# Designing an antibody Fv against SlyA

The target is the transcriptional regulator SlyA from Bacillota.

Target sequence: MESIGRYSAAIYRLTQSIFNNKLKELAISSGQYDFFLIIAKNEGINQKELSDILYVEKSTVAKAVKHLETKGYIQRKQVEKDKRYYSLHLTEKGRGAFAEVESVFSEILGIFSKNIPESVIDETIEVLKKVIDNLYEEKSKYARE

Starting Fv, numbered sequentially along each chain: VH: EVQLQQSGAELVKPGASVKLSCTASGFLIIQYDMHWVKQRPEKGLEWIGRIDVFTEKTKYDPKFQDKATITADTSSNTAYLQLSSLTSEDTAVYYCAGQHLTKMDYWGQGTTLTVSS VL: DIQMTQSPASLSASVGETVTITCRASGNVKGNLAWYQQKQGKSPQLLVYNADRLGDGVPSRFSGSGSGTQYSLKINSLQPEDFGSYYCQHSRYQPYTFGGGTKLEIK

The predicted pose of the binder on its target:
């Protein structure tokens, strides 16, 4: 039986390599383009929401946010009513970079589907959603809250 | 407290267009597919289409391809359904629904659209 | 496009009875099948997804089953609050069509 895990990891790694090659001048670390895109599309998002959306741990989010902030792409604002959270926003430099990152993301979606019938793409997405559901259900067995 | 709050009832004339809204609270729609469903009593539930909010890609039932336009605005956490060239057949309740992965478990309260000359 | 044929169109039953509603697809939907309950004047609510998994907070007297083109929703020990309409929906290929509905009336 072929491993969905092996091929999904390869898809992720190749996707990040394409981002890195096409957007080298932005100096966004591999694996952090997703963080940038989510923040750019939903300014005001906090780190917990970002962790939930991307299925990553809070420490990974904190590192990505710090790097993007250090590079001048995002800024954080402390939420007055909830001092444990910061809202995340683009800077002007970040807004300037967004169009480039979004353009490459759109190009990658086209690469994924090249010469594959739309119905097969749709079915594949539904299968992957089920696999993620199964993994998330298993993961929830280890959460205490 | 997850909620999808839809815009209020609309009374419109044939030939006009209308834009219905669906605003989420308690979750971010960027993680979701946002669906629109039409209900007339004699026809039951009809799937109109959906938007994958992250990619903004849309799909429609062919019956609605030239009638409906689905959009989303992540900054306001709102999905929209625009209906054009309205006729009496468009008189219905319209629901939005949020699907995360394989579960479509969040539904708005519905918006009544009446098309009357 | 996959068409969903739901039966019966209406059903009358007493509290405590067990009822079964069926949904037939014109093509194999491979378990991509959901059931919804809609009470009069309310929005639909998810009962079952992926053919046999209960939605959050759904009482265990509801169960879904089936595969391929044939699916069922079973309601054990019918309660007064189960009155309303029931719809199946597939999600195998877009469009994600609904069944025609089953109106369940409690005697």
């Amino acid at each position: 039986m072929e491993s969905i895990g092996r091929y999904s990891a390869a898809i992720y790694r190749l996707t990040q390599s394409i981002f890195n090659n096409k957007l080298k001048e932005l100096a966004i670390s591999s694996g952090q383009y997703d963080f940038f895109l989510i923040i750019a599309k939903n300014e005001g998002i906090n780190q917990k929401e970002l962790s939930d959306i991307l299925y990553v741990e809070k420490s990974t989010v904190a590192k990505a946010v710090k790097h993007l902030e250090t590079k001048g792409y995002i800024q954080r604002k402390q939420v007055e009513k909830d001092k444990r959270y910061y809202s995340l926003h683009l800077t002007e430099k970040g807004r300037g970079a967004f169009a480039e990152v979004e353009s490459v993301f759109s190009e990658i979606l086209g690469i994924f589907s090249k010469n594959i019938p739309e119905s097969v793409i749709d079915e594949t997405i539904e299968v992957l959603k089920k696999v993620i559901d199964n993994l998330y259900e298993e993961k929830s067995k280890y959460a205490r809250e | 407290e997850v909620q999808l709050q839809q815009s209020g009832a609309e009374l419109v004339k044939p030939g006009a267009s209308v834009k219905l809204s669906c605003t989420a609270s308690g979750f971010l729609i960027i993680q979701y597919d946002m669906h629109w469903v039409k209900q007339r009593p004699e026809k039951g539930l009809e799937w109109i289409g959906r938007i994958d909010v992250f990619t903004e890609k849309t799909k429609y039932d062919p019956k609605f391809q030239d009638k409906a336009t689905i959009t989303a605005d992540t900054s306001s956490n709102t999905a929209y359904l625009q209906l054009s060239s309205l006729t009496s057949e468009d008189t219905a309740v319209y629901y939005c629904a949020g699907q995360h992965l394989t579960k479509m478990d969040y539904w708005g309260q519905g918006t009544t659209l009446t098309v009357s000359s | 496009d996959i068409q969903m044929t739901q039966s019966p169109a209406s059903l009358s039953a007493s509290v405590g009875e067990t009822v079964t509603i069926t949904c037939r697809a014109s093509g194999n939907v491979k378990g991509n099948l959901a059931w919804y309950q809609q009470k009069q004047g309310k929005s639909p609510q998810l009962l079952v997804y992926n053919a046999d998994r209960l939605g959050d907070g759904v009482p265990s007297r509801f169960s879904g089953s089936g595969s391929g083109t044939q699916y069922s929703l079973k309601i054990n020990s019918l309660q007064p609050e189960d009155f309303g309409s029931y719809y199946c929906q597939h999600s195998r290929y877009q469009p994600y069509t609904f069944g025609g509905g089953t109106k369940l009336e409690i005697k």

The structures and the effect of each replacement are predicted by computer, and none of them is measured.

## The heavy CDR-H3 loop

Q: Is changing heavy threonine 102 to serine predicted to sacrifice binding strength?

A: No, predicted strength is preserved. Heavy Thr102 packs against target Lys129, Lys130 and Asp133, and hydrogen bonds to Asp133. Serine keeps the hydroxyl and the hydrogen bonding but loses the packing, so threonine's methyl group seems dispensable. The starting design remains the template, the best design so far, against which each mutant is compared.

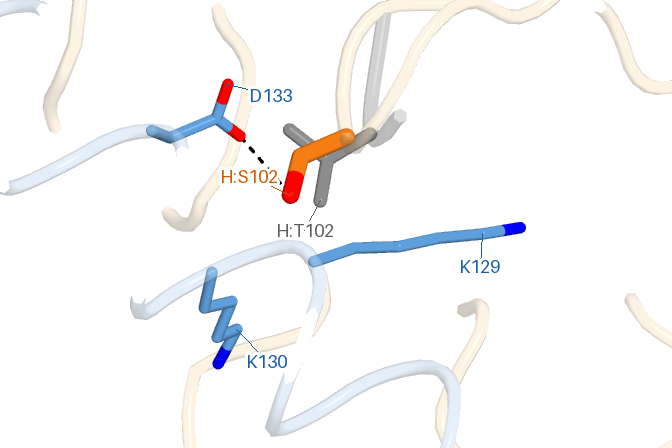
Heavy threonine 102 to serine beside target Lys129, Lys130 and Asp133, with the old side chain gray, the new one orange and target residues blue. Dashes in these pictures mark polar contacts in a single prediction; the discussion ignores those that don't recur across predictions.

Q: Which way, if any, does modelled binding move on changing heavy leucine 101 to tyrosine?

A: It shows no real shift, and the template stands. Leucine lies against target Lys129, Ile132 and Asp133. Tyrosine keeps Lys129 and Ile132, gives up Asp133, and both packs against and hydrogen bonds to target Tyr55. Meanwhile heavy His100 loses its own hydrogen bond to Tyr55, so gains and losses may simply cancel.

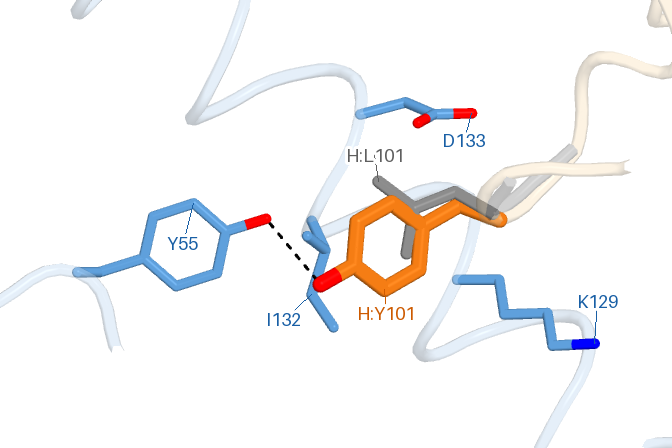
Heavy leucine 101 to tyrosine, with target Tyr55, Lys129, Ile132 and Asp133.

## Light CDR-L3 and heavy CDR-H2

Q: How would you characterise the predicted effect of changing light glutamine 94 to proline?

A: Favourable: predicted binding improves. Glutamine has no stable contact with the target, whereas proline rests against target Asp122. Light Lys30 also gains a salt bridge to target Glu123, and light Arg92 packs against that same glutamate. Proline restricts the backbone, so it may hold CDR-L3 in a shape that suits this acidic helix. This mutant becomes the template.

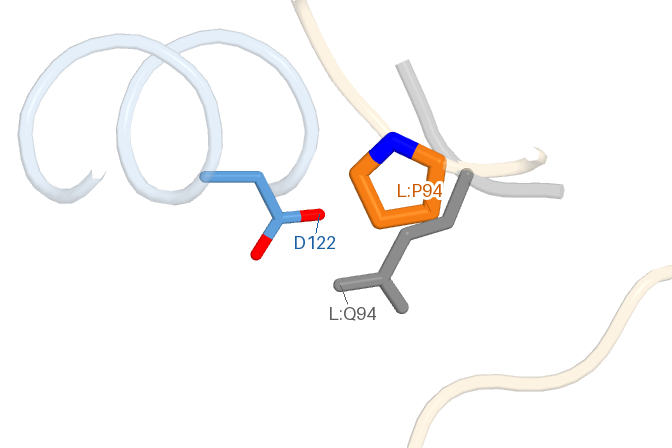
Light glutamine 94 to proline, with target Asp122.

Q: Is computed binding diminished by changing light tyrosine 93 to arginine?

A: No, it is predicted to be undiminished, though no stronger, and the template keeps tyrosine. Both side chains pack against target Glu123, and arginine adds a salt bridge to it. However, light Lys30 loses its bridge to Glu123. The glutamate appears to trade one positive partner for another.

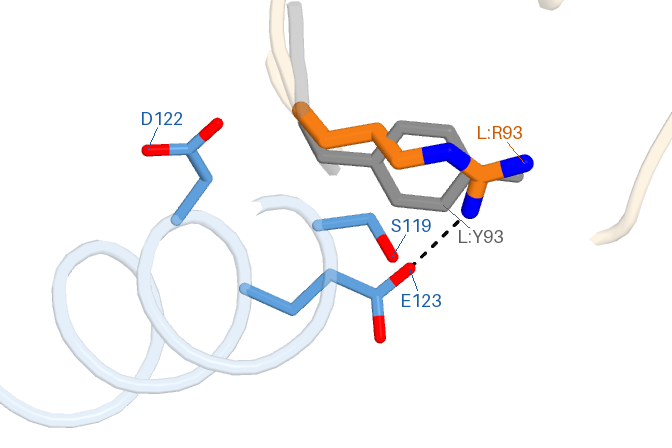
Light tyrosine 93 to arginine, with target Ser119, Asp122 and Glu123.

Q: What affinity change is expected from changing heavy lysine 59 to tyrosine?

A: A predicted decrease, so lysine stays. In CDR-H2, heavy Lys59 packs against target Glu118 and forms salt bridges with Glu118 and Asp122. Tyrosine packs against and hydrogen bonds to Asp122 alone, and light Pro94 loses its contact there. New bridges from heavy Lys57 to target Glu118 and heavy Arg50 to target Glu126 do not make up the loss. These carboxylates probably suit a flexible, positive side chain better than a neutral ring.

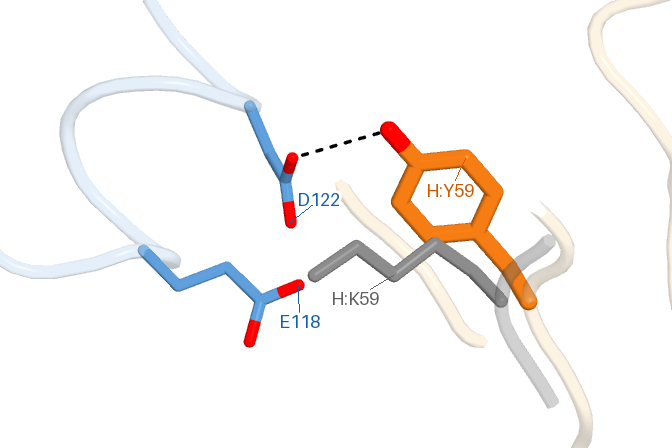
Heavy lysine 59 to tyrosine, with target Glu118 and Asp122.

Q: Does changing light tyrosine 93 to phenylalanine sacrifice modelled binding strength?

A: No, modelled strength holds, and the template is unchanged. Without the hydroxyl, the ring only grazes target Ser119, Asp122 and Glu123, where tyrosine packs against Glu123. Since tyrosine, arginine and phenylalanine fare alike, the precise contact here seems to matter little.

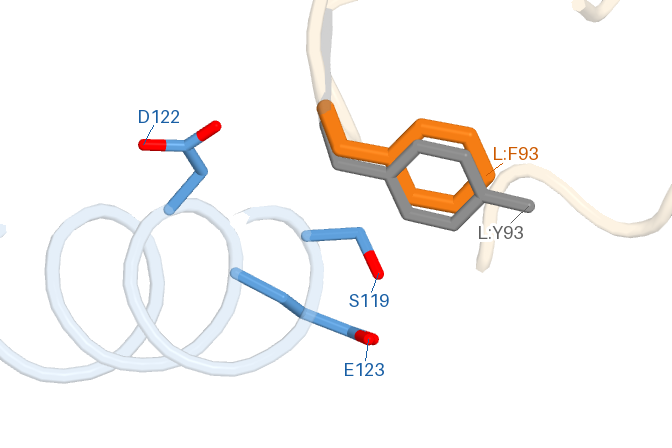
Light tyrosine 93 to phenylalanine, with target Ser119, Asp122 and Glu123.

Q: In which direction, if any, does changing heavy phenylalanine 54 to glutamine move predicted binding?

A: Downward: predicted binding deteriorates, and phenylalanine is retained. Its CDR-H2 ring packs against target Ile38 and Phe105, which form a hydrophobic patch. Glutamine loses that packing and shows only a backbone hydrogen bond to target Lys41. A polar amide is probably a poor substitute for an aromatic ring in covering this nonpolar surface.

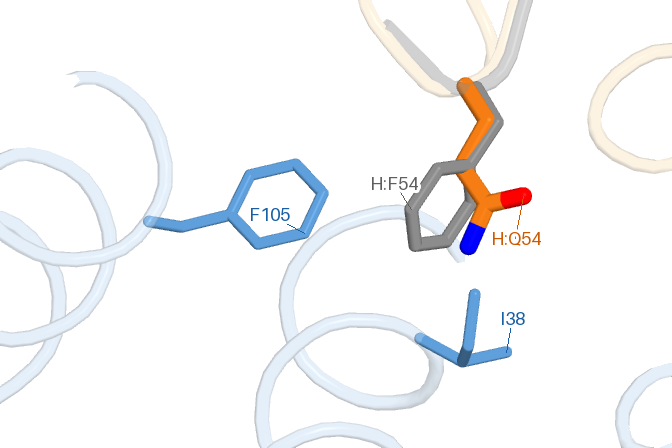
Heavy phenylalanine 54 to glutamine, with target Ile38 and Phe105.

## The heavy loops and light framework

Q: What is the character of the computed effect of changing heavy isoleucine 30 to leucine?

A: Neutral: computed binding is essentially unaltered, and isoleucine stays. From CDR-H1 it reaches target Ile38, Lys41, Asn42 and Ile53. Leucine, equal in size but branched differently, keeps only Ile38 and Lys41, while heavy Phe54 gains packing against Lys41. Either hydrophobic shape appears adequate.

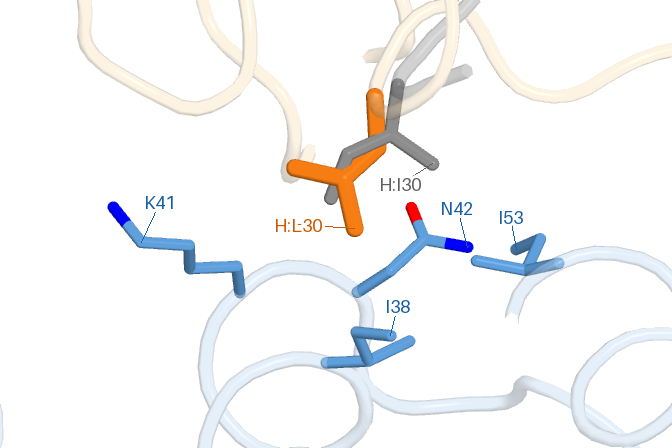
Heavy isoleucine 30 to leucine, with target Ile38, Lys41, Asn42 and Ile53.

Q: Is predicted binding diminished by changing heavy threonine 102 to tyrosine?

A: Yes, it is predicted to be greatly diminished, and the replacement is dropped. Threonine sits against target Lys129, Lys130 and Asp133, hydrogen bonding to the aspartate. With tyrosine, the complex cannot be modelled with confidence, so there are no new contacts to interpret. Given that serine is tolerated, a plausible inference is that the ring is too bulky to fit against the helix.

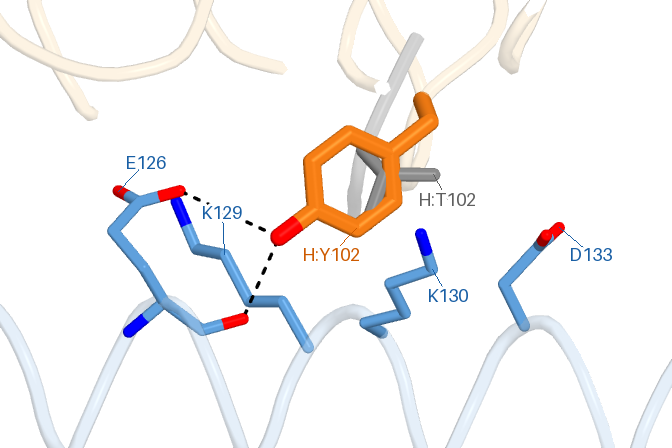
Heavy threonine 102 to tyrosine, with target Glu126, Lys129, Lys130 and Asp133.

Q: What is the expected affinity change on taking light tyrosine 49 to alanine?

A: None to speak of is predicted, so the template stands. Neither side chain at this framework position holds a lasting contact with the target, although light Arg53 gains a hydrogen bond to target Asn134 in the mutant. Removing even a large ring can cost little when it makes no direct contribution to the interface.

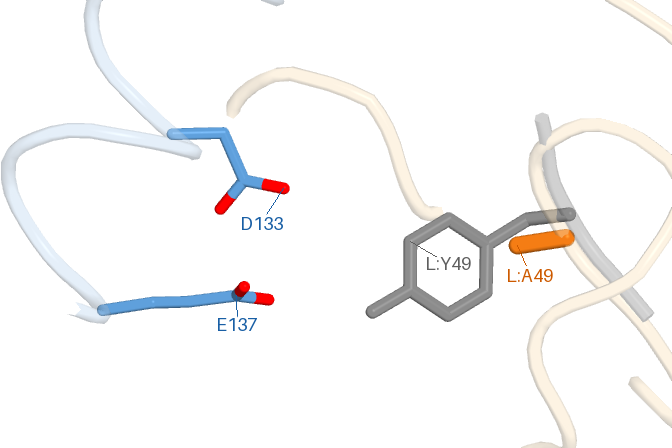
Light tyrosine 49 to alanine, with target Asp133 and Glu137.

Q: Is changing heavy phenylalanine 54 to proline expected to sacrifice binding strength?

A: Yes, predicted strength is sacrificed, and the template keeps phenylalanine. Like glutamine, proline loses the packing against target Ile38 and Phe105 and is left with a backbone hydrogen bond to target Lys41. Proline is largely nonpolar, but short, and it constrains the loop. The shared result suggests that this position needs both hydrophobic character and enough reach to cover the patch.

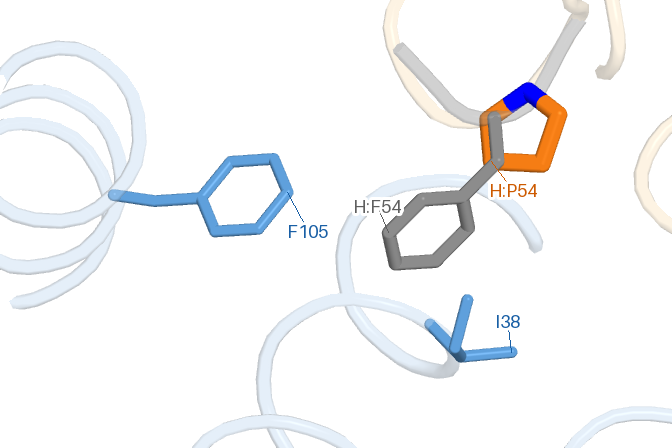
Heavy phenylalanine 54 to proline, with target Ile38 and Phe105.

## Heavy CDR-H3 and the CDR1 loops

Q: Which direction, if any, does computed binding take on changing heavy glutamine 99 to arginine?

A: Upward: computed binding improves. Glutamine in this CDR-H3 position only brushes target Glu126 and Lys129. Arginine, longer and positively charged, forms a salt bridge with Glu126. It also comes near the like charge of Lys129, but the attraction apparently outweighs the repulsion. This mutant becomes the template, carrying heavy Arg99 alongside light Pro94.

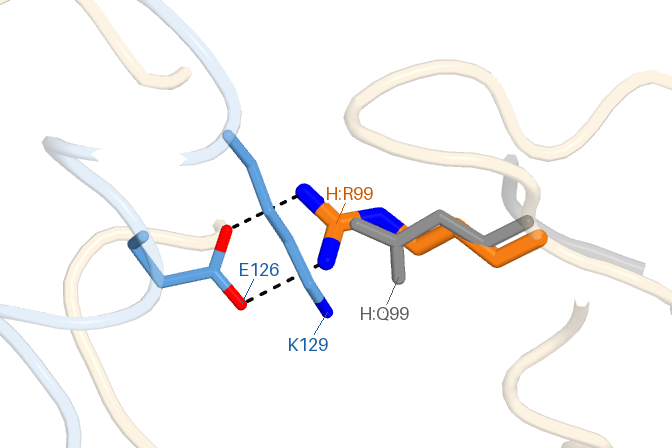
Heavy glutamine 99 to arginine, with target Glu126 and Lys129.

Q: How would you describe the modelled effect of changing light lysine 30 to valine?

A: Neutral: modelled binding is much the same, and lysine stays. In CDR-L1 it forms a salt bridge with target Glu123 and a backbone hydrogen bond to target Lys130. Valine loses the bridge but keeps the backbone bond. The bridge may be redundant because light Arg92 also pairs with Glu123.

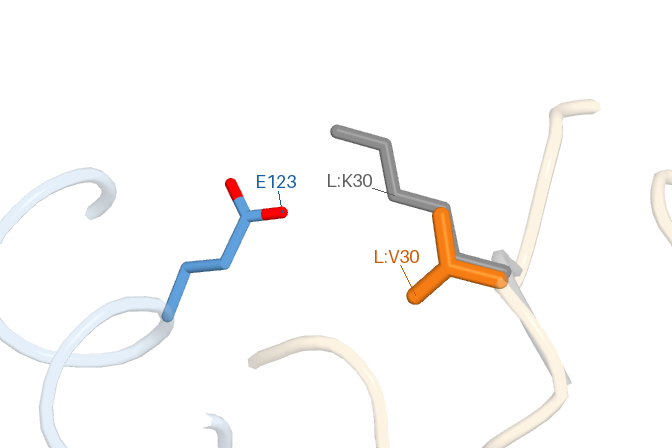
Light lysine 30 to valine, with target Glu123.

Q: Is binding expected to be diminished by changing heavy threonine 102 to tryptophan?

A: Yes, predicted binding falls steeply, so threonine is kept. Tryptophan still packs against target Asp133, but loses threonine's hydrogen bond to it and the packing against target Lys129 and Lys130. Light Lys30 also loses its backbone bond to Lys130. As with tyrosine, excess bulk is the likely cause, here seeming to disturb the light chain's contact too.

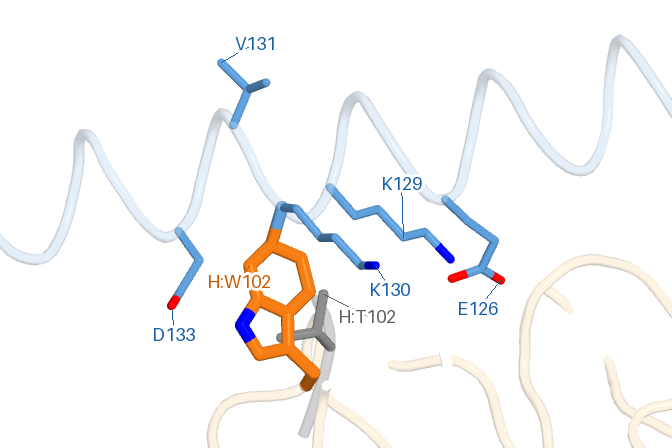
Heavy threonine 102 to tryptophan, with target Glu126, Lys129, Lys130, Val131 and Asp133.

Q: What affinity change is expected from changing heavy threonine 102 to serine, now that light Pro94 and heavy Arg99 are present?

A: Hardly any is predicted, and the template stands. Serine again gives up the packing against target Lys129, Lys130 and Asp133, while hydrogen bonding to Asp133 through both side chain and backbone. Small size appears central here: tyrosine also has a hydroxyl, yet fares far worse.

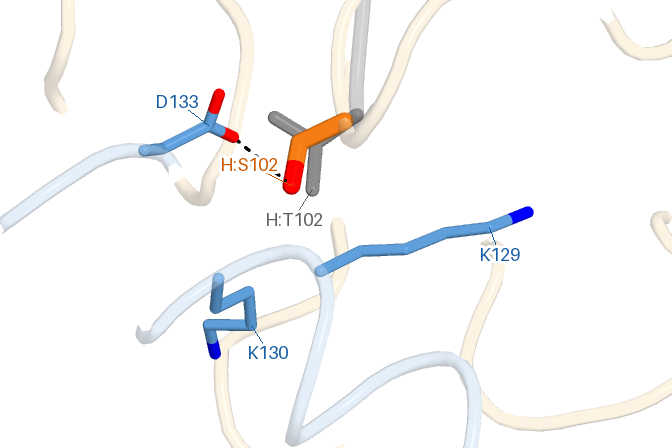
Heavy threonine 102 to serine, with target Lys129, Lys130 and Asp133.

Q: Does changing heavy glutamine 31 to asparagine sacrifice computed binding strength?

A: No, computed strength is preserved, and glutamine stays. The shorter amide in CDR-H1 packs against target Ile53 just as glutamine does. Elsewhere, light Tyr93 loses its packing against target Glu123, and light Tyr96 its hydrogen bond to target Glu126. The local contacts do not explain those losses.

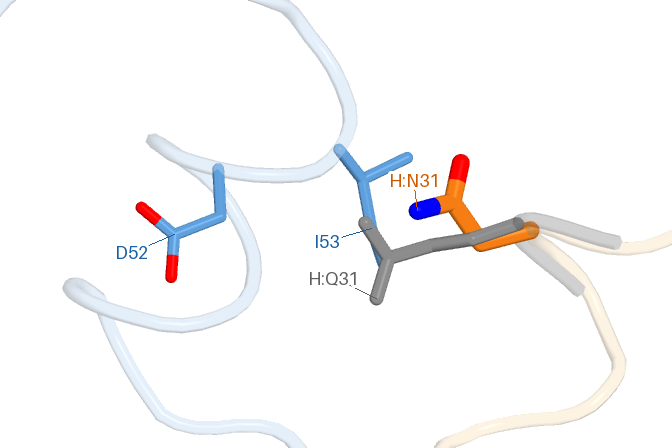
Heavy glutamine 31 to asparagine, with target Asp52 and Ile53.

## The whole interface

The best design carries light glutamine 94 to proline and heavy glutamine 99 to arginine. It is predicted to bind better than the starting Fv, and its interface is modelled with confidence.

Final sequence: VH: EVQLQQSGAELVKPGASVKLSCTASGFLIIQYDMHWVKQRPEKGLEWIGRIDVFTEKTKYDPKFQDKATITADTSSNTAYLQLSSLTSEDTAVYYCAGRHLTKMDYWGQGTTLTVSS VL: DIQMTQSPASLSASVGETVTITCRASGNVKGNLAWYQQKQGKSPQLLVYNADRLGDGVPSRFSGSGSGTQYSLKINSLQPEDFGSYYCQHSRYPPYTFGGGTKLEIK

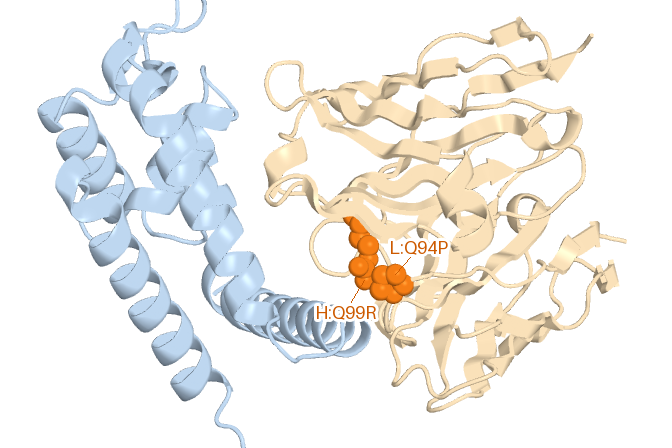
The final complex, with the target pale blue, the binder pale orange and side chains that differ from the start as orange spheres.

Against SlyA's hydrophobic patch at Ile38 and Phe105, the predictions favour a large nonpolar side chain such as heavy Phe54, with isoleucine or leucine at heavy 30. Heavy Leu28, Thr55 and Lys57 add packing around this region, though their importance is untested.

Along the target's acidic stretch, they favour well-placed positive charges: heavy Lys59 for Glu118 and Asp122, and heavy Arg99 for Glu126. Light Pro94 suits the spot beside Asp122. Further charge aimed at Glu123, already paired with light Arg92, brings no predicted gain.

Near target Lys129, Lys130 and Asp133, they favour a small hydroxyl-bearing residue, threonine or serine, at heavy 102, while heavy 101 accepts leucine or tyrosine. Light 30, 49 and 93 and heavy 31 tolerate the replacements tried. The changes the predictions argue against are glutamine or proline at heavy 54, tyrosine in place of the charge at heavy 59 and, most strongly, a bulky aromatic ring at heavy 102.